Side-chain replacements in an antibody Fv against Streptomyces immunity protein Imm1

Target, Imm1: MSTASEVRSLSVCARWHDGLVADLERIAAEITAYVRALDESTTLRHHFRHADEEGGLWYIEAVPDRGELTVIKQAELTSAGQLHRYSWEHLEDEHGGLTDRAIDPEEDPLEAIPVEEFQRVWTR

Starting Fv: VH: EVQLVQSGAEVKKPGSSVKVSCKASGYTFGNYWISWVRQAPGQGLEWMGEIRPGLGLTYYAQKFQGRVTITADESTSTAYMELSSLRSEDTAVYYCARMPVGNFFLFEYWGQGTLVTVSS VL: NFMLTQPHSVSESPGKTVTISCTRSSGSIGSESVQWYQQRPGSAPTTVIYRNSERPSGVPDRFSGSIDSSSNSASLTISGLKTEDEADYYCQSGDIGSFDTVFGGGTKLTVL

Folding the sequences together gives this model.
């Protein structure tokens, strides 16, 4: 809140930078633990496919979570044919990351798919 | 070195079944998808189905649904394809092929092929 | 489901360049990657192009692949033709909706 006035020297900036890295690492660990708990405790699963406007395909596994659908697994098949997978075991990389946005199957352009189709993609 | 070694040629009568084996070596068998593809004499390649051995997931081309059964035995690192109710048009070379991790629809390594001849 | 259509045969002289087309009947050629396989008589197919344009280790750089959205097709181009290139060539892609892998009908390349 009052951080603007406290960032007045290089040493203050250095400490601020170090604090930001530690916060990001803590946030990632909290997300991992939360999504892992959902993955391990939830039996009801929903699977969707979405074609993006760039020719890629997007596959997700989502679970009910506090009245919303939370994505716990995400596979992105690029138009170049590469598969990038995200879960609590691998939250992000240089190609993307597990979405933290709750999904709404009634408003989002998602096609419901059987678990078999999701697993066929996820296990490549 | 990744290798897929298939069982030998077979001669079958119409109405019978054939079971072709594909023994894998040089990699962790359960971690890769294996497909089966056939080629009738003078014809092109035709995909039949696939299996993920470690998970027991199988999928079949619609043309072969109900006649083909694909299985795997992890203890011997061997995949199997069984085709039932054989007809003369099932005469073909049958191939197994391993697919890479993180790629879709790519056939990376191929077995040597197994000729199945269906004749009266 | 969709089909991949290839010319039945092509021929060309050693040292020249040949292009083999692969046209997709429905859906975009770019929706899934396109592979190309070479098959010599009596042998299993081998991959010469994957992911539209990439070469496996050991495949000469005179083999190249491309896709063209306007004609909804893929192409395999072989430059500097050698007699050893004489083979059947198959394009291949997938159909997620039917779970099928789809092959083209194949093209017999003759090097004269």
């Amino acid at each position: 809140m009052s951080t603007a006035s406290e960032v007045r020297s290089l040493s203050v900036c250095a400490r601020w930078h170090d604090g930001l890295v530690a916060d990001l690492e803590r946030i990632a660990a909290e997300i991992t633990a939360y999504v892992r708990a959902l993955d391990e405790s939830t039996t009801l699963r929903h699977h969707f496919r979405h074609a993006d406007e760039e020719g890629g395909l997007w596959y997700i596994e989502a679970v009910p979570d506090r009245g919303e659908l939370t994505v716990i697994k995400q596979a992105e098949l690029t138009s170049a044919g590469q598969l990038h997978r995200y879960s609590w075991e691998h939250l992000e990389d240089e190609h993307g990351g597990l979405t933290d946005r709750a999904i709404d199957p009634e408003e989002d352009p998602l096609e419901a798919i059987p678990v078999e189709e999701f697993q066929r993609v996820w296990t490549r | 070195e990744v290798q897929l070694v298939q069982s030998g040629a077979e001669v079958k009568k119409p109405g019978s079944s054939v079971k072709v084996s594909c023994k894998a070596s040089g990699y962790t068998f359960g971690n890769y998808w294996i497909s089966w593809v056939r080629q009738a004499p003078g014809q092109g390649l035709e995909w039949m189905g696939e299996i993920r051995p470690g998970l027991g997931l199988t999928y079949y081309a619609q043309k072969f649904q109900g006649r083909v059964t694909i299985t795997a035995d992890e203890s011997t690192s061997t995949a199997y394809m069984e085709l039932s109710s054989l007809r003369s048009e099932d005469t073909a070379v049958y191939y197994c092929a391993r697919m890479p991790v993180g790629n879709f629809f790519l056939f990376e390594y191929w077995g040597q092929g197994t000729l199945v001849t269906v004749s009266s | 489901n969709f089909m991949l259509t290839q010319p039945h045969s092509v021929s060309e002289s050693p040292g020249k360049t040949v292009t083999i087309s692969c046209t997709r009947s429905s859906g975009s050629i770019g929706s899934e990657s396109v592979q190309w396989y070479q098959q010599r008589p009596g042998s299993a197919p081998t991959t010469v192009i994957y992911r539209n344009s990439e070469r496996p280790s050991g495949v000469p750089d005179r083999f190249s692949g491309s896709i063209d959205s306007s004609s909804n097709s893929a192409s395999l181009t072989i430059s500097g033709l050698k007699t050893e290139d004489e083979a059947d060539y198959y394009c291949q892609s997938g159909d997620i909706g039917s779970f099928d892998t789809v092959f083209g009908g194949g093209t017999k390349l003759t090097v004269l």

The site on Imm1 combines a helix bearing E116, E117, R120, V121 and T123, the terminal R124, and neighbouring strands and a loop that include L77 to R85. At the start, the heavy-chain CDRs gather around the helix and R124, light-chain CDR-L3 reaches the helix, and CDR-L2 meets target Q82.

All structures and binding changes here come from a computational model, and none is measured. Numbering is sequential along each chain. Each variant is made from, and compared with, the current lead, the best design so far.

1. Problem: Does light-chain F99K sacrifice binding strength? Solution: Yes, predicted strength falls sharply. In CDR-L3, F99 rests against target E117 and R120, and its backbone hydrogen-bonds to R120. The lysine variant cannot be placed reliably, so its contacts are unknown, but a positive charge beside R120 is a plausible cause.

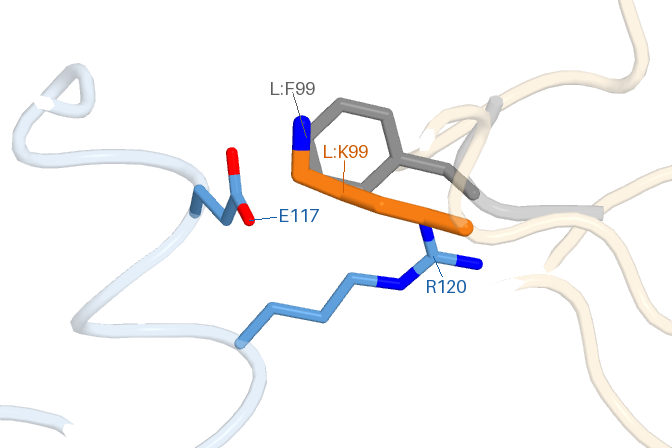
Light-chain F99K overlaid on the earlier pose near target E117 and R120, with the old side chain gray, the new one orange and target residues blue. Dashes in these pictures mark polar contacts in a single prediction; a bond that most other predictions lack is treated as absent in the text.

2. Problem: With heavy-chain P100S+V101Q, would the binder hold the target more firmly? Solution: Yes, more firmly in the model, and this becomes the current lead. In CDR-H3, P100 has no steady contact and V101 only grazes target R85 and R124. Now S100 brushes R124, while Q101 packs against it and makes a backbone hydrogen bond to R85. Heavy-chain F104 also gains contacts with target R120 and R124. Neither replacement can be credited alone.

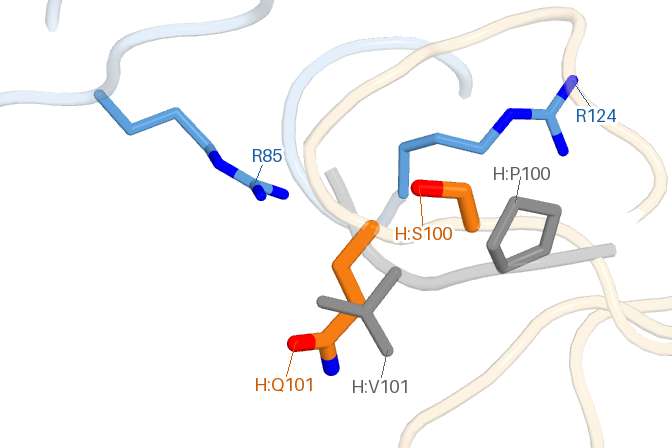
Heavy-chain P100S+V101Q with target R85 and R124.

3. Problem: Does light-chain F99Y disrupt association with the target? Solution: Yes, predicted association is weakened. In the current lead, F99 touches target Y59, E117, R120 and V121. Tyrosine gains a hydrogen bond to target R124, but packs only against R120 and loses the backbone bond to it. Accommodating the hydroxyl may shift the ring.

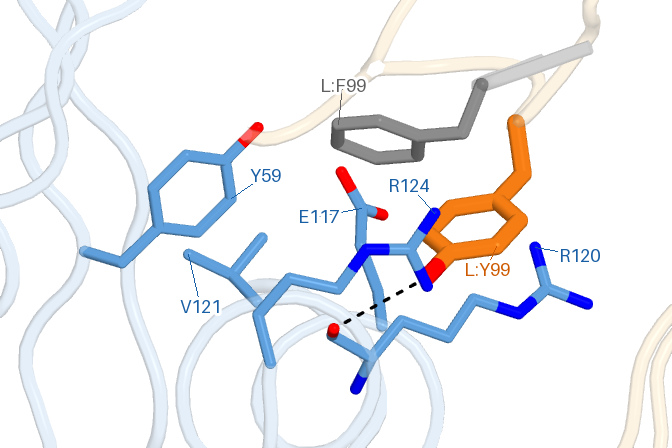
Light-chain F99Y with target Y59, E117, R120, V121 and R124.

4. Problem: Any binding penalty from heavy-chain E50Q? Solution: Yes, a large predicted penalty. E50, in CDR-H2, forms salt bridges with target R120 and R124. Glutamine has nearly the same shape but no charge, and the variant has no dependable pose, suggesting that the charge itself matters.

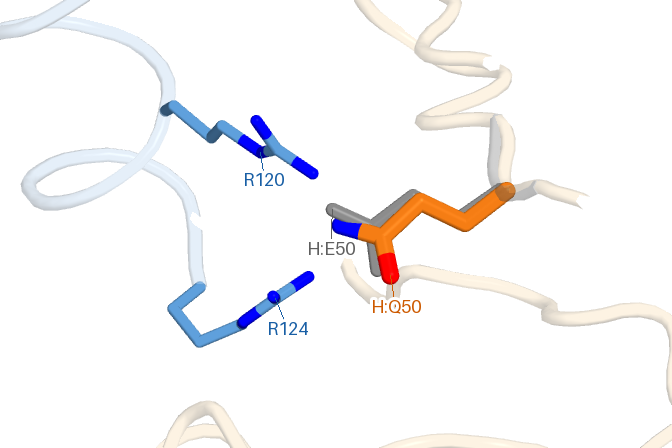
Heavy-chain E50Q overlaid on the earlier pose, with target R120 and R124.

5. Problem: Does heavy-chain E50R sacrifice binding strength? Solution: Yes, the model predicts a severe loss and again finds no convincing complex. Arginine removes the acid that pairs with target R120 and R124, and probably repels both.

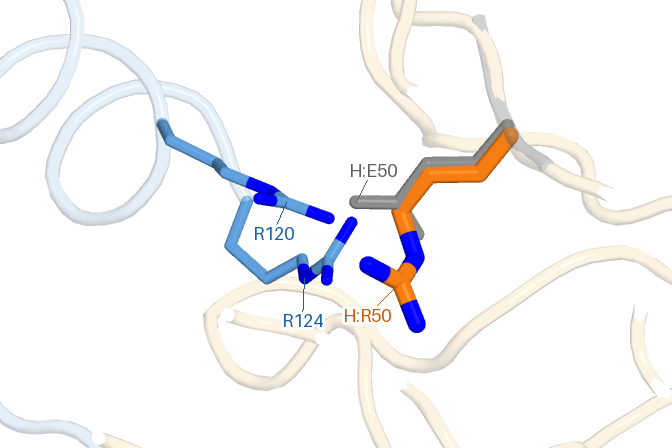
Heavy-chain E50R overlaid on the earlier pose, with target R120 and R124.

6. Problem: Would heavy-chain Y59H give a firmer hold? Solution: No, the predicted hold is less firm. This CDR-H2 tyrosine lies against target R120 and hydrogen-bonds to the backbone of target E116. Histidine keeps the packing but loses the bond, perhaps because it is shorter. Heavy-chain W33 also loses its R120 contact, and new contacts from light-chain I96 and F99 apparently do not compensate.

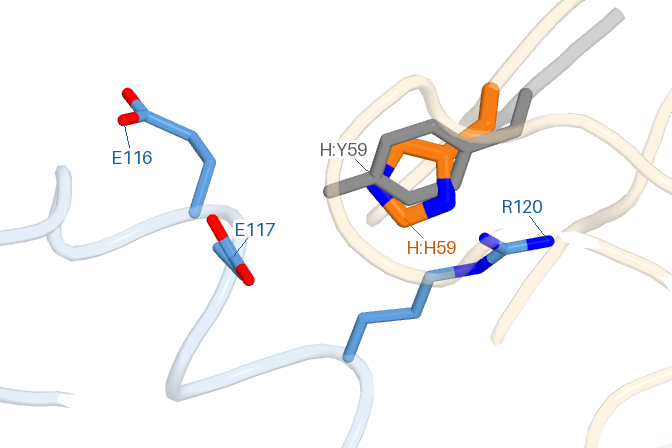
Heavy-chain Y59H with target E116, E117 and R120.

7. Problem: Does light-chain F99L disrupt association? Solution: No, association is predicted to improve, and this becomes the current lead. Leucine keeps the packing and backbone bond with target R120 while giving up target Y59, E117 and V121. Heavy-chain F104 now reaches target L77, though heavy-chain W33 loses its bond to the target T123 backbone. A smaller hydrophobic residue may let neighbouring loops settle better.

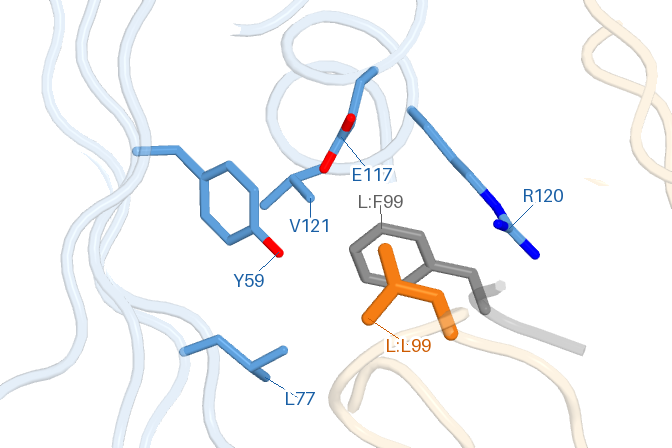
Light-chain F99L with target Y59, L77, E117, R120 and V121.

8. Problem: Any binding penalty from heavy-chain L55Q? Solution: Essentially none is predicted, and no bonus either, so L55 stays. This CDR-H2 leucine packs against target T123. Glutamine only skims that residue, but heavy-chain R52 now packs there, possibly offsetting the loss.

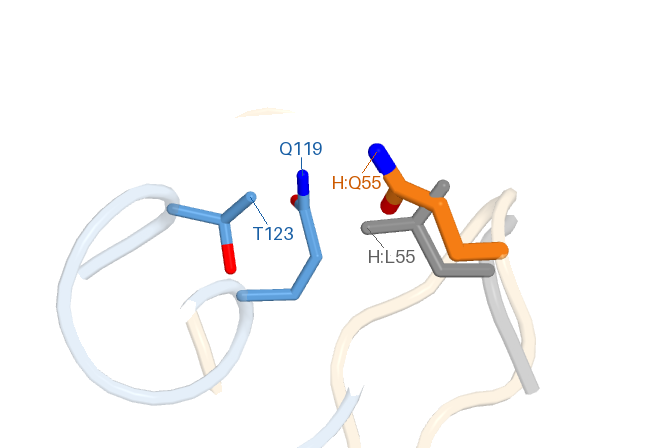
Heavy-chain L55Q with target Q119 and T123.

9. Problem: Does heavy-chain N103Y + light-chain L99E sacrifice binding strength? Solution: Yes, computed strength drops. In CDR-H3, N103 only brushes target G81 and Q82; tyrosine packs against Q82, while light-chain R51 loses that contact. E99 keeps the backbone bond to target R120, trades packing for a salt bridge to it, and hydrogen-bonds to target Y59. However, it sits near the like-charged target E117, and light-chain S98 loses a backbone bond to R120. Either replacement could be responsible.

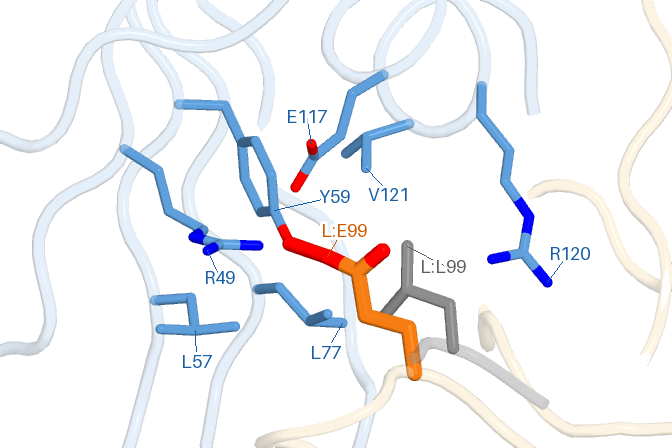
Light-chain L99E with target residues including Y59, E117 and R120.

10. Problem: With heavy-chain F104R, would the binder hold on more firmly? Solution: No, far less firmly, according to the model. F104, in CDR-H3, nestles among target L77, R120, V121 and R124, with backbone bonds to G81 and R124. The variant yields no trustworthy pose. A site lined by hydrophobic residues and arginines probably suits another positive charge poorly.

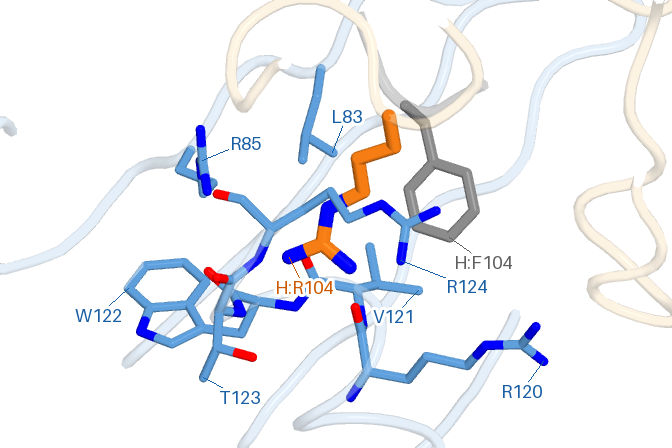
Heavy-chain F104R overlaid on the earlier pose, with target residues including L83, R120, V121 and R124.

11. Problem: Does heavy-chain F104M + light-chain S33P disrupt association? Solution: Yes, modelled association suffers. Methionine still packs against target L77 and R124, but loses R120, V121 and the backbone bond to R124. In CDR-L1, proline, which lacks an amide hydrogen, touches target A80 and G81 but loses serine's backbone bond to S79. New contacts elsewhere with target T123 and R120 do not rescue the pair, and the two effects cannot be separated.

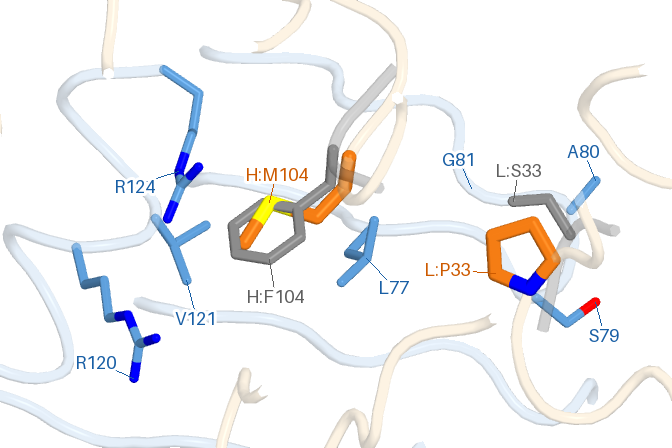
Heavy-chain F104M + light-chain S33P with target L77, S79, A80, G81, R120, V121 and R124.

12. Problem: Any binding penalty from light-chain L99I? Solution: Yes, a penalty is predicted. Isoleucine keeps the backbone bond to target R120 but no longer packs against it. Despite some gains elsewhere, heavy-chain F104 loses target L77, and light-chain S33 loses target S79 and A80. Branching nearer the backbone may fit less well here.

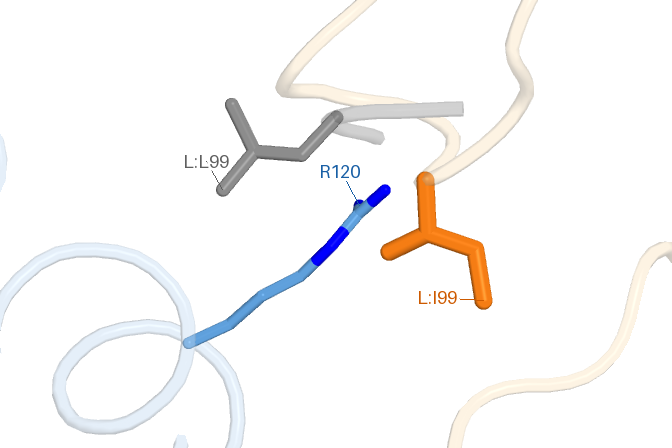
Light-chain L99I near target R120, with the earlier binder overlaid on the new pose.

13. Problem: Does light-chain S33D sacrifice binding strength? Solution: No, predicted strength improves, and this becomes the current lead. Aspartate still packs against target A80, moves the backbone bond from S79 to A80, and adds a hydrogen bond to Q82. Heavy-chain N103 also bonds to Q82, and heavy-chain F105 meets target G81. The carboxylate, a good hydrogen-bond acceptor, may help organize this polar patch.

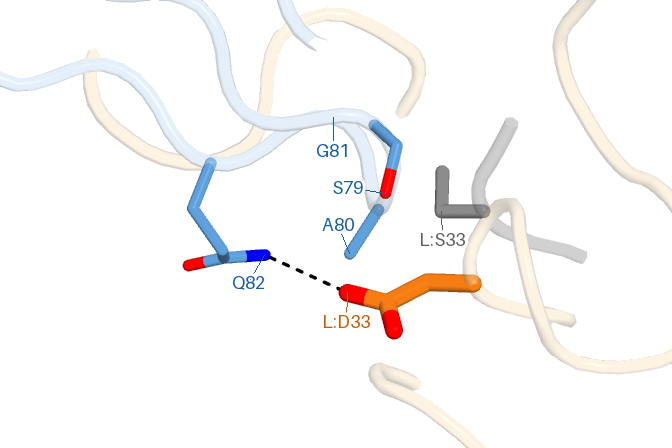
Light-chain S33D with target S79, A80, G81 and Q82.

14. Problem: Would heavy-chain M99D give a firmer hold? Solution: No, the expected hold is much weaker. M99, in CDR-H3, packs against target R124. Aspartate forms a salt bridge instead, and heavy-chain G102 gains a backbone bond to R124. Yet heavy-chain Q101 loses target R85 and R124, and heavy-chain N103 loses its bond to target Q82. The new charge pair seems to come at the expense of the loop's wider fit.

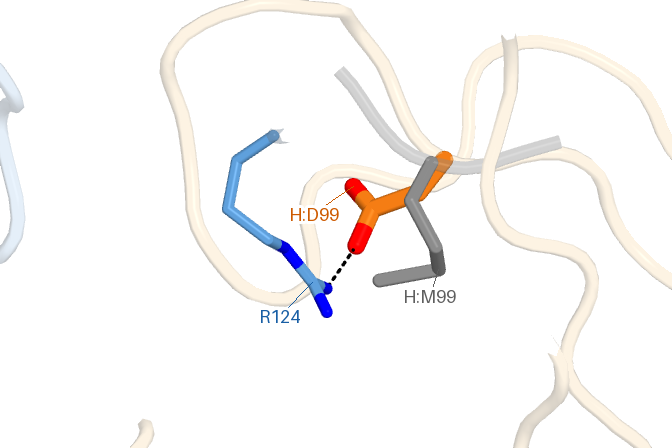
Heavy-chain M99D with target R124.

15. Problem: Does heavy-chain F104I disrupt association? Solution: Yes, severe disruption is predicted. Isoleucine touches target L77, L83 and R124, but loses V121 and the backbone bonds to G81 and R124. Heavy-chain Q101 and G102 also lose their backbone bonds to target R85 and L83. Hydrophobicity alone appears insufficient; the flat ring may help hold CDR-H3 in position.

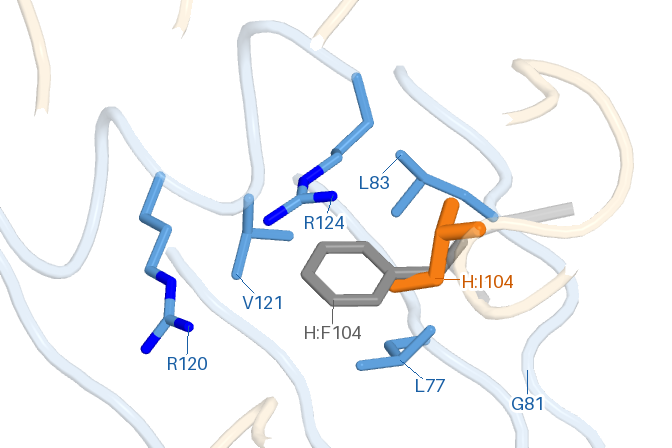
Heavy-chain F104I with target L77, G81, L83, R120, V121 and R124.

16. Problem: Any binding penalty from heavy-chain N103D? Solution: None; the model gives a bonus, and this becomes the current lead. Asparagine hydrogen-bonds to target Q82, whereas aspartate makes only glancing contact with target G81 and Q82. The contacts do not explain the gain.

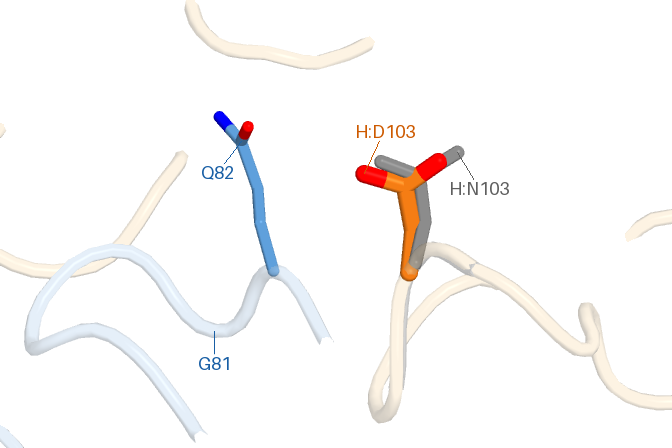
Heavy-chain N103D with target G81 and Q82.

The best design overall carries heavy-chain P100S+V101Q+N103D and light-chain S33D+F99L. Its interface is modelled with confidence, and it is predicted to bind far better than the start.

Final Fv: VH: EVQLVQSGAEVKKPGSSVKVSCKASGYTFGNYWISWVRQAPGQGLEWMGEIRPGLGLTYYAQKFQGRVTITADESTSTAYMELSSLRSEDTAVYYCARMSQGDFFLFEYWGQGTLVTVSS VL: NFMLTQPHSVSESPGKTVTISCTRSSGSIGSEDVQWYQQRPGSAPTTVIYRNSERPSGVPDRFSGSIDSSSNSASLTISGLKTEDEADYYCQSGDIGSLDTVFGGGTKLTVL

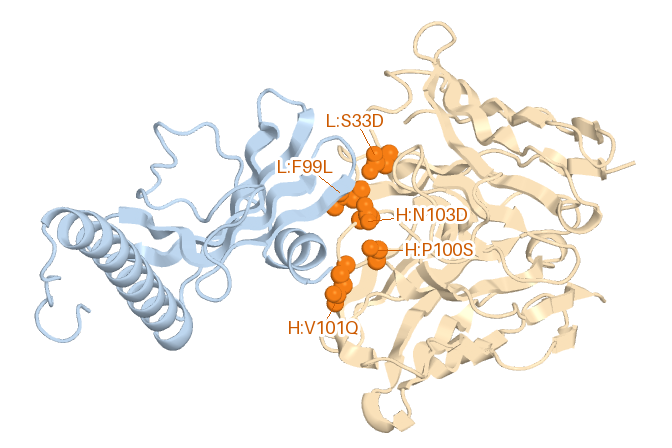
The final complex, with Imm1 pale blue, the Fv pale orange and side chains that differ from the start as orange spheres.

The predictions favor a binder that surrounds target R120 and R124 with one well-placed acid, heavy-chain E50, and packing from heavy-chain W33, Y59, M99 and F104. Phenylalanine is the preferred residue tried at heavy-chain 104, where it also reaches target L77 and V121, and leucine is preferred at light-chain 99. Along target A80 to R85, the predictions favor backbone hydrogen bonds from CDR-H3, the heavy-chain S100 and Q101 pair, and aspartates at light-chain 33 and heavy-chain 103. Heavy-chain 55 accepts leucine or glutamine.

The predictions argue against neutralizing heavy-chain E50, placing positive charges beside the target arginines, shortening heavy-chain Y59 to histidine, or using isoleucine at heavy-chain 104 or light-chain 99. They also disfavor trading the packing of heavy-chain M99 for another salt bridge.